# Reshaping a Minibinder for an Archaeal Flavodoxin

Our target was a flavodoxin from Archaea.

Target sequence: MKGLIVYFSRTGRTRRIAEAIQALTGFDMDEIKEAKGRGGPIGWLKSGMESTRKMLPQIENLQHDQSSYDLVVIGTPIWASNMSSPVRAYVTKHGSEIKKAALFCTGDGDEPEKAFAPITELLGNEPIATMGLIGEEREGETATQRIQAFVANLAS

Starting binder: DLEYLRQFLKRVEKRLRKLQRSPHRNDPKNKKEIKLLEKVIAKIKEQLKHGHHHHHDDDIMDFLDQ

Co-folded model of the target and the binder:
């Protein structure tokens, strides 16, 4: 099965999980990058406006063509009980090109289903597997076991 | 919808108050951020006051792209 991991991470929390999935699967991987100049107070204000309005920020071109893969694994931090706005931009632009999807998210005390449902709606098809890692679940033995179970479900 | 602007206004006002109470509020970087936040607050309040009449010419995102 030819798979691609596509994720956004601002603080590295989602990136660490994406890297762990890649280590177990050997899938190709792309990080969604926001346009330069998103740091500091201006970046904070732009991100707040975009998330509040469900706007589509500019994102840099990705290196891999998702339409050439059997499975795309999409990872997002949870922002305001939703997917992050860079992930929204990706799925809006490329969701129709994805044959099968699996989803994961990272958060602090949120409900993962609130991030997955809008992604699923934009994709138009149910993901084959989902994983939400909240709070301490993002690290240690719990994270390892959850990631292994998630990867096992990708083979179905 | 104006409700998301009201929610955003509250978040920006909270950040401004936090900076104004900081012992480092007079650092040049923080003074600059305080002025930026004050300008954004004024623009949000103006948009909330006028509703749809001025949204094309006074987009807050256009201001932030400068």
């Amino acid at each position: 099965m030819k798979g691609l991991i596509v994720y956004f991470s601002r603080t590295g929390r989602t990136r660490r999980i994406a890297e762990a999935i890649q280590a177990l699967t050997g899938f190709d991987m792309d990080e969604i990058k926001e346009a330069k100049g998103r740091g500091g107070p201006i970046g904070w204000l732009k991100s707040g406006m975009e998330s509040t309005r469900k706007m589509l920020p500019q994102i840099e071109n990705l290196q891999h063509d998702q339409s050439s893969y059997d499975l795309v694994v999409i990872g997002t931090p949870i922002w305001a009980s939703n997917m992050s706005s860079p992930v929204r931009a990706y799925v809006t632009k490329h969701g129709s090109e994805i044959k099968k999807a699996a989803l994961f998210c990272t958060g602090d005390g949120d409900e993962p289903e609130k991030a997955f449902a809008p992604i699923t709606e934009l994709l138009g098809n149910e993901p084959i597997a989902t994983m939400g890692l909240i709070g301490e679940e993002r690290e240690g033995e719990t994270a390892t076991q959850r990631i292994q179970a998630f990867v096992a479900n990708l083979a179905s | 919808d104006l409700e998301y602007l009201r929610q955003f206004l509250k978040r920006v006002e909270k950040r401004l108050r936090k900076l104004q109470r900081s012992p480092h509020r007079n650092d040049p970087k923080n003074k600059k951020e305080i002025k930026l936040l004050e300008k954004v607050i004024a623009k949000i309040k103006e948009q909330l006051k006028h509703g749809h009449h001025h949204h094309h010419d006074d987009d807050i995102m256009d201001f932030l792209d400068q």

Every structure and outcome here came from computation, and none was measured.

## The middle of helix 1 and its neighboring helices

Let's begin with a mutant that combined R11W, in the binder's first helix, with D65N, in its third. It was expected to be a far stronger binder than the starting design. Arg11 had only grazed target Trp44, whereas Trp11 lay against Trp44, Ser47, Gly48 and Ala80. Binder position 65 traded a salt bridge to target Lys46 for a hydrogen bond. A broad ring plausibly suited the space beside those small target residues, although the two edits shared the credit. Both entered the baseline, our best design so far.

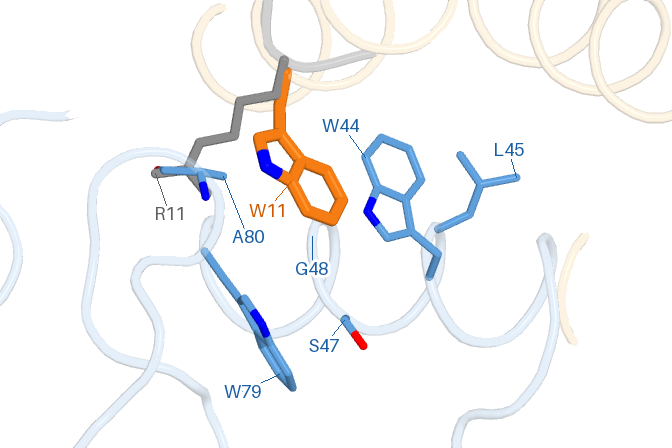
R11W, with the old binder laid onto the new pose, showing the old side chain in gray, the new in orange, and target residues including Trp44, Gly48 and Ala80 in blue. Dashes in these pictures mark polar contacts in a single prediction; the discussion ignores those that don't recur across predictions.

Next came L36M in helix 2, together with N65S, and predicted affinity was much lower. Binder Leu36 had touched target Pro41, Ile42 and Leu45, but methionine missed Ile42. Ser65, meanwhile, lost the hydrogen bond to target Lys46. Either loss could have mattered, and the baseline stayed as it was.

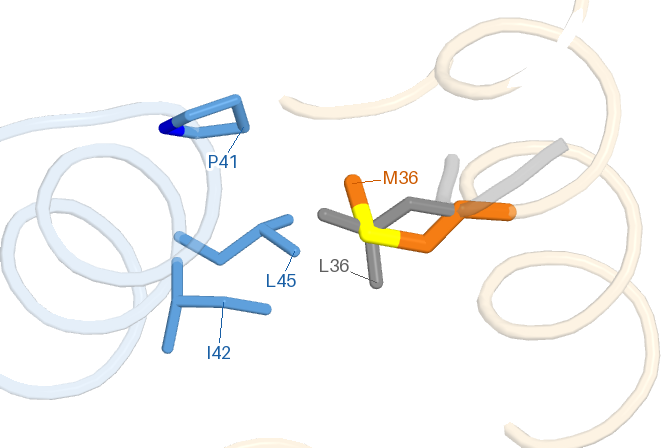
L36M beside target Pro41, Ile42 and Leu45.

Pairing K14L with M61F left predicted affinity about the same. Leu14 gave up lysine's hydrogen bond to the backbone of target Asp108, and Phe61, in helix 3, kept target Met55 but lost Met49. Binder Asn65 also let go of target Lys46. Those hydrogen bonds seemed dispensable here, but neither edit was kept.

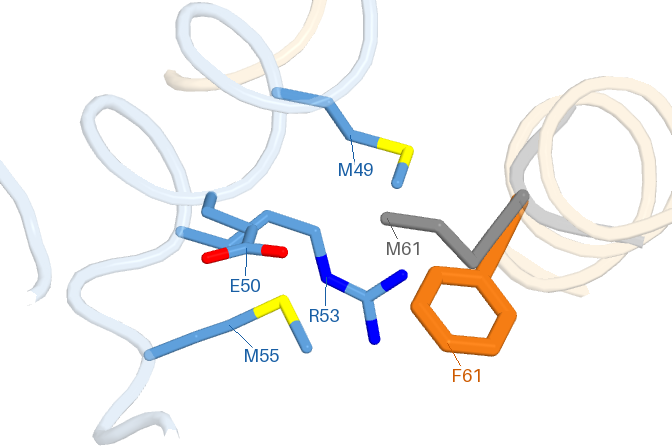
M61F near target Met49, Glu50, Arg53 and Met55.

M61F appeared again, now with L64K, and the pair was computed to be roughly neutral. This time Phe61 kept target Met49 and lost Met55. Binder Leu64 had rested on target Ile42, Leu45 and Lys46, while lysine found no lasting partner. The contacts did not explain why losing that much packing cost so little. The baseline stood.

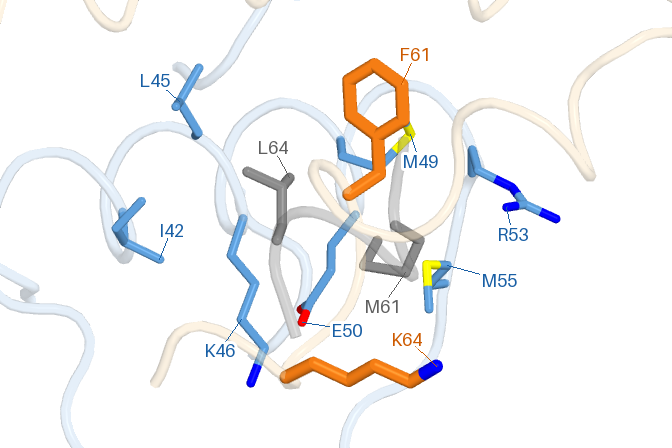
M61F and L64K with target residues including Ile42, Leu45, Lys46, Met49 and Met55.

What about returning position 11 to arginine? W11R, accompanied by L37V in helix 2, underperformed badly in silico. Arg11 formed a salt bridge with target Asp110, but the tryptophan's broad packing was gone. The shorter Val37 no longer reached target Leu45, and the binder shifted. Apparently a new charge pair could not make up for the lost nonpolar contact.

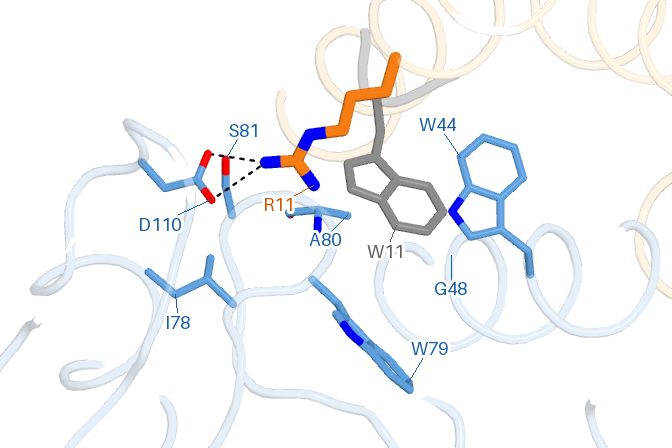
W11R among target residues including Trp44, Ala80 and Asp110.

The mutant carrying W11M and L64Q was expected to be a much weaker binder. It could not be placed reliably on the target, so we had no new contacts to read. Flexible methionine may have been a poor substitute for a flat ring against target Trp44 and Gly48, though binder Leu64 was lost at the same time.

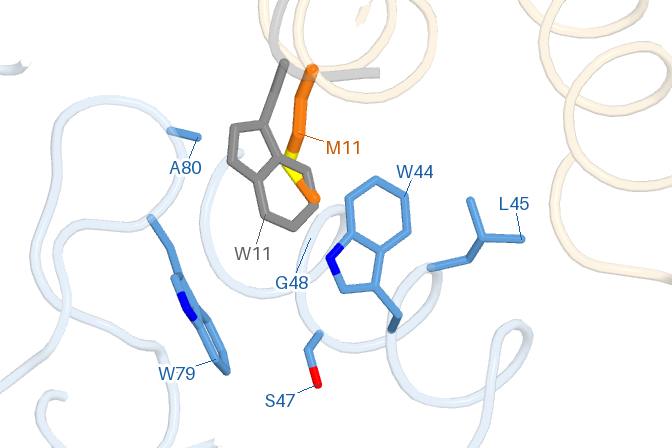
W11M with target residues including Trp44, Ser47, Gly48 and Ala80.

## Position 7 and the face of helix 2

On its own, Q7N in helix 1 made no appreciable difference in silico. Binder Gln7 had just brushed target Thr52 and Ala80, and asparagine brushed those along with Ser81. Exchanging one amide for another at the rim seemed to change little, and the baseline kept its glutamine.

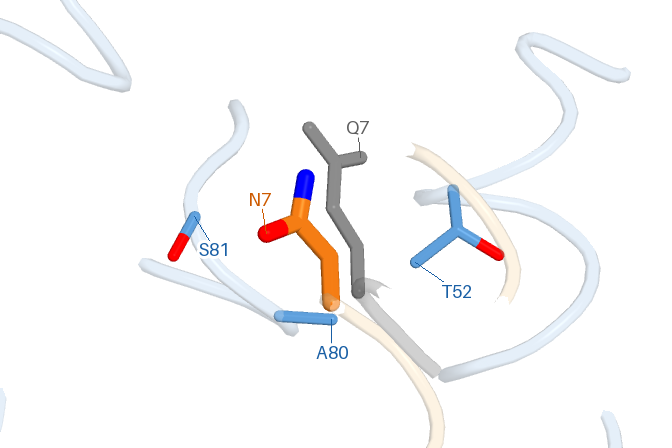
Q7N near target Thr52, Ala80 and Ser81.

Combining Q7A with L36G was predicted to destabilize the complex severely. Ala7 actually settled against target Thr52, but Gly36 had no side chain to cover target Pro41, Ile42 and Leu45. Glycine also tends to loosen a helix. That made position 36 the likelier culprit, although this mutant did not separate the edits.

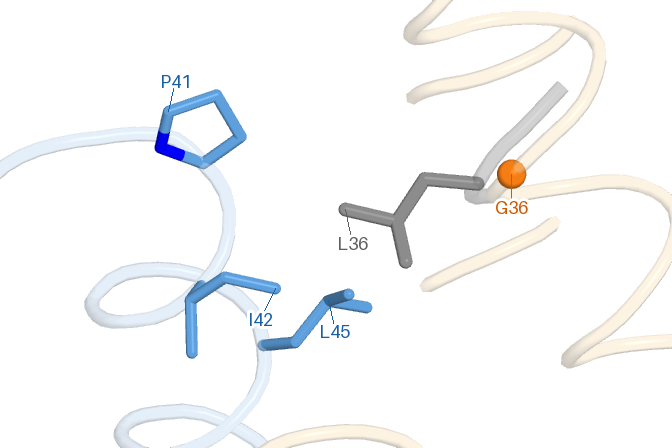
L36G opposite target Pro41, Ile42 and Leu45.

With R15Y and L36E, predicted affinity was far lower than the baseline's. Binder Arg15 had leaned on target Trp44, and Leu36 on the nonpolar patch around target Ile42. No dependable binding arrangement emerged for the mutant. Burying a charged glutamate in that patch would presumably be costly, but the tyrosine may have contributed too.

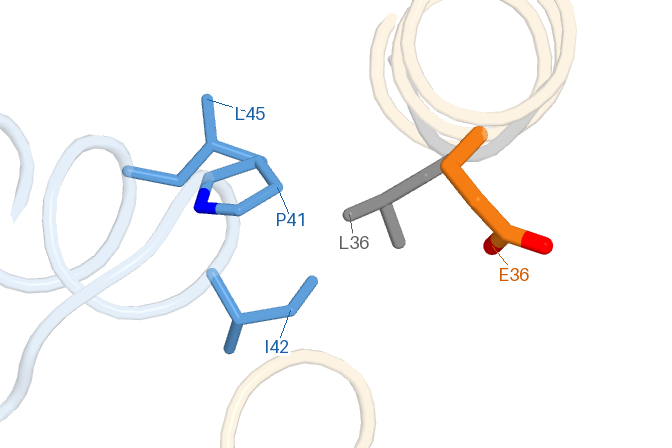
L36E with target Pro41, Ile42 and Leu45.

W11T together with E33Y was computed to be highly unfavorable. In helix 2, Tyr33 touched target Pro41 just as glutamate had. Thr11, however, retained only target Trp44, losing Ser47, Gly48 and Ala80, and the binder moved. A small, branched side chain probably could not span the surface that tryptophan had covered.

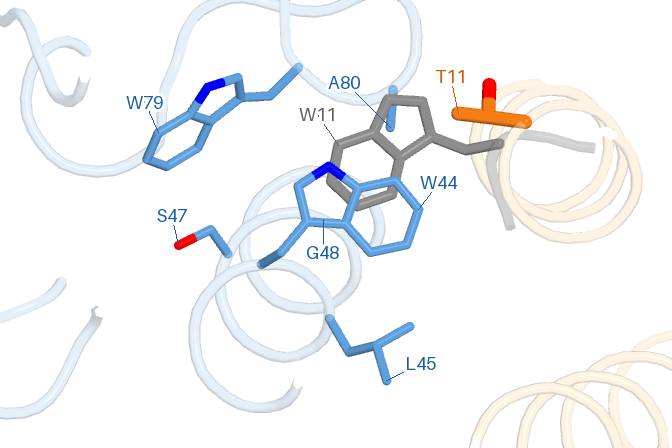
W11T with target residues including Trp44, Ser47, Gly48 and Ala80.

## Helix 1 against the target helix

Now consider the single edit F8R, which was predicted to destabilize the complex greatly. Binder Phe8 had lain across target Leu45, Gly48, Met49 and Thr52, and with arginine there the binder had no convincing placement. Here we could assign the effect to one position. Because glycine lacks a side chain, target Gly48 likely left a hollow that suited a nonpolar ring much better than a charge.

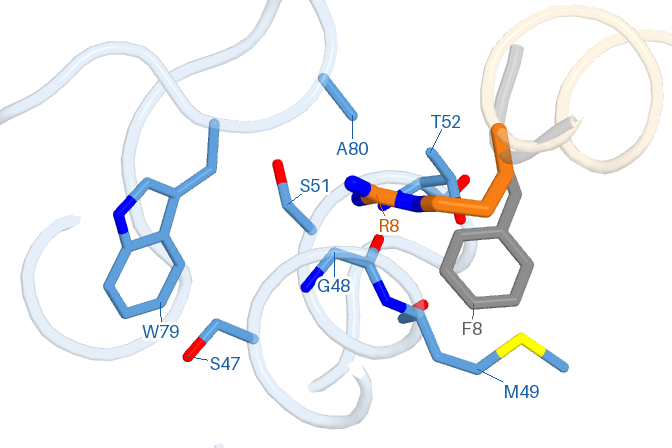
F8R, with the mutant laid onto the earlier design's pose, near target residues including Gly48, Met49 and Thr52.

Another mutant joined F8L to V12T, and it underperformed by a wide margin in silico. In the baseline, binder Val12 had sat on target Leu45, one helical turn from Phe8. The mutant's position was too uncertain to interpret. Perhaps leucine lacked the ring's size and shape, or perhaps threonine's hydroxyl was unwelcome against Leu45.

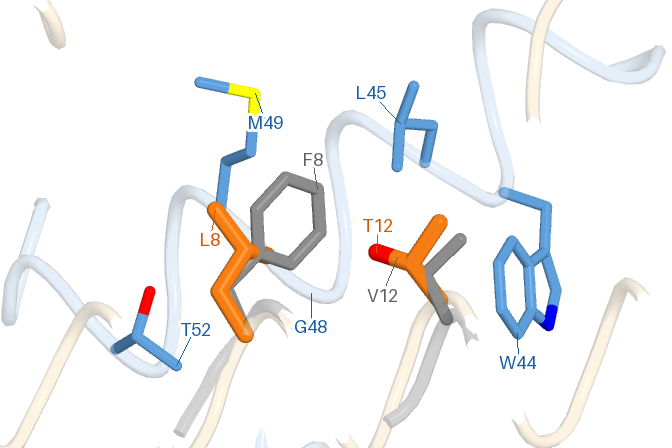
F8L and V12T with target Trp44, Leu45, Gly48, Met49 and Thr52.

Placing tyrosines side by side, through W11Y and V12Y, gave what was expected to be a far weaker binder. Again there was no trustworthy model of the complex. Tyr11 may have covered less of the surface around target Trp44, while Tyr12 may have crowded target Leu45. None of these edits was carried forward.

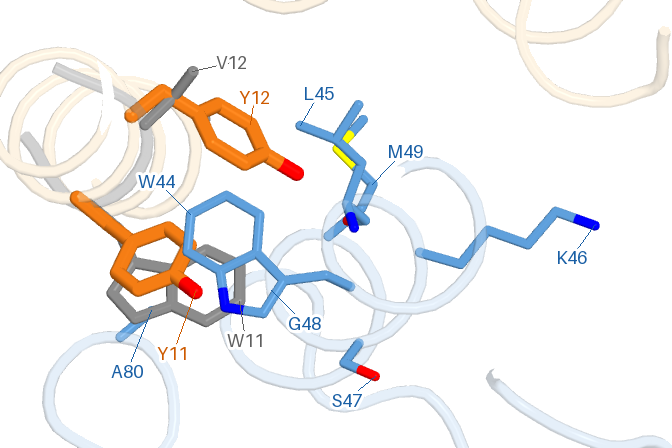
W11Y and V12Y, with the mutant laid onto the earlier design's pose, near target residues including Trp44, Leu45 and Gly48.

## The target loops and the edges of the interface

That brings us to K14R in helix 1, which was computed to be favorable. Binder Lys14 had made a hydrogen bond to the backbone of target Asp108. Arginine instead formed a salt bridge with Asp110 in the same loop, and elsewhere binder Asp57 gained contact with target Met49. Arginine's longer reach and forked, charged tip plausibly suited the carboxylate. K14R joined R11W and D65N in the baseline.

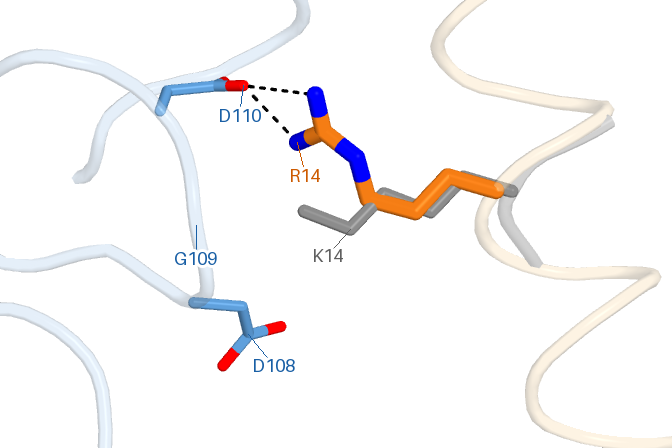
K14R beside target Asp108, Gly109 and Asp110.

Against that baseline, Q7I plus W11Q had much lower predicted affinity. Ile7 gained packing against target Ala80 and Ser81. But where Trp11 had pressed on target Trp44, Gly48, Trp79 and Ala80, glutamine made only glancing contacts. The binder shifted, and its Arg14 lost the salt bridge to target Asp110. This suggested that the tryptophan also helped hold its neighbors in position.

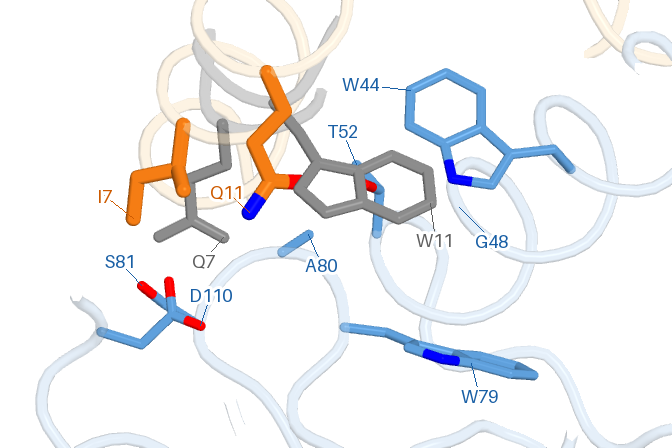
W11Q and Q7I with target residues including Trp44, Trp79, Ala80, Ser81 and Asp110.

The pair L37F and I60R was predicted to destabilize the complex. Phe37 broadened its contact from target Leu45 to include Pro41 and Trp44. In helix 3, though, Arg60 abandoned isoleucine's contact with target Met49, and binder Asp57 lost both Met49 and its salt bridge to target Arg53. Those losses may have outweighed any benefit from the larger ring, and neither edit was kept.

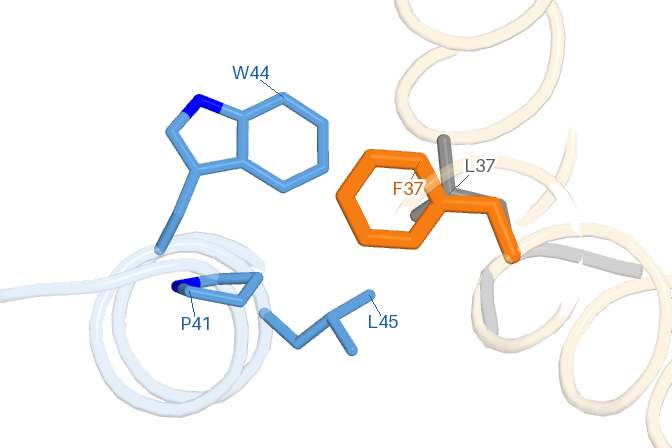
L37F beside target Pro41, Trp44 and Leu45.

Near the start of helix 1, Y4P with Q7N outperformed the baseline in silico. Tyr4 had touched target Thr52 and Arg53, while proline kept only Thr52, and Asn7 now rested on target Ser81. Binder Asp58 gained a salt bridge to target Arg53, and binder Arg14 reached target Gly109, although the binder's Phe8 and Asp57 lost some packing. Proline is often tolerated in a helix's first turn, and removing tyrosine may have freed Arg53 for a new partner. Q7N alone had been neutral on an earlier baseline, but Y4P was never isolated. Both edits were carried forward.

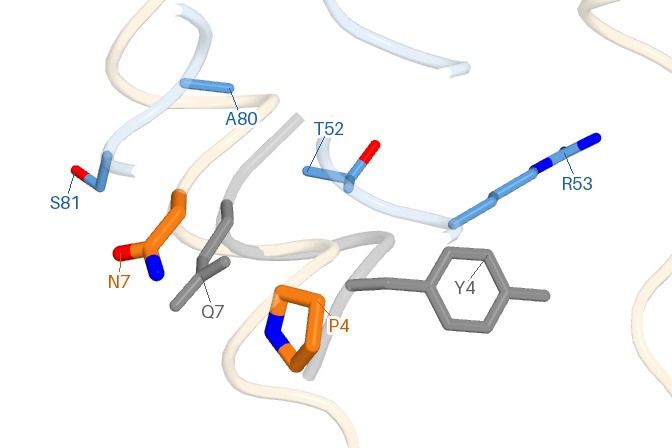
Y4P and Q7N with target Thr52, Arg53, Ala80 and Ser81.

In the binder loop before helix 3, D57E left predicted affinity essentially unchanged. Asp57 had been linked to target Arg53 by a backbone hydrogen bond, whereas the longer glutamate lay against Met49 and Arg53. Binder Phe8 gained target Ala80 as binder Pro4 lost target Thr52. It looked like an even trade, and the baseline kept Asp57.

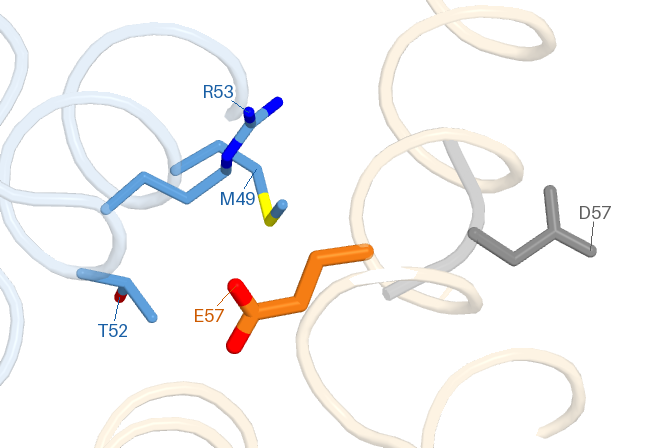
D57E, with the old binder laid onto the new pose, near target Met49, Thr52 and Arg53.

## The interface as a whole

The best design carried Y4P, Q7N, R11W, K14R and D65N, and it was expected to be a far stronger binder than the starting design.

Final binder: DLEPLRNFLKWVERRLRKLQRSPHRNDPKNKKEIKLLEKVIAKIKEQLKHGHHHHHDDDIMDFLNQ

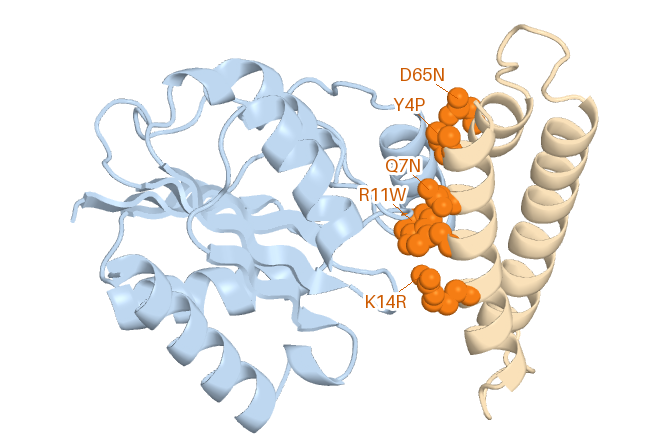
The whole final complex, with the target in pale blue, the binder in pale orange, and side chains that differ from the start as orange spheres.

So what did this target want from a binder? Above all, the predictions favored large aromatic side chains on helix 1: Phe8 over target Gly48, Met49 and Thr52, and Trp11 against target Trp44, Gly48, Trp79 and Ala80. Every mutant that replaced either ring fared far worse, although only F8R was tested alone.

Around those rings, the predictions favored keeping aliphatic side chains, with binder Val12, Leu36 and Leu37 on target Leu45, and binder Ile60 on target Met49. That evidence came from paired edits. At the edges, they favored arginine at position 14, facing target Asp110, and the combination of Pro4 and Asn7 near target Thr52 and Ser81. Binder positions 57, 61 and 64 tolerated some changes without predicted gain.

The changes to avoid, by these predictions, were giving up either ring, trimming away helix 2's nonpolar side chains, and bringing charge to positions 8, 36 or 60, where the binder met the target's nonpolar face.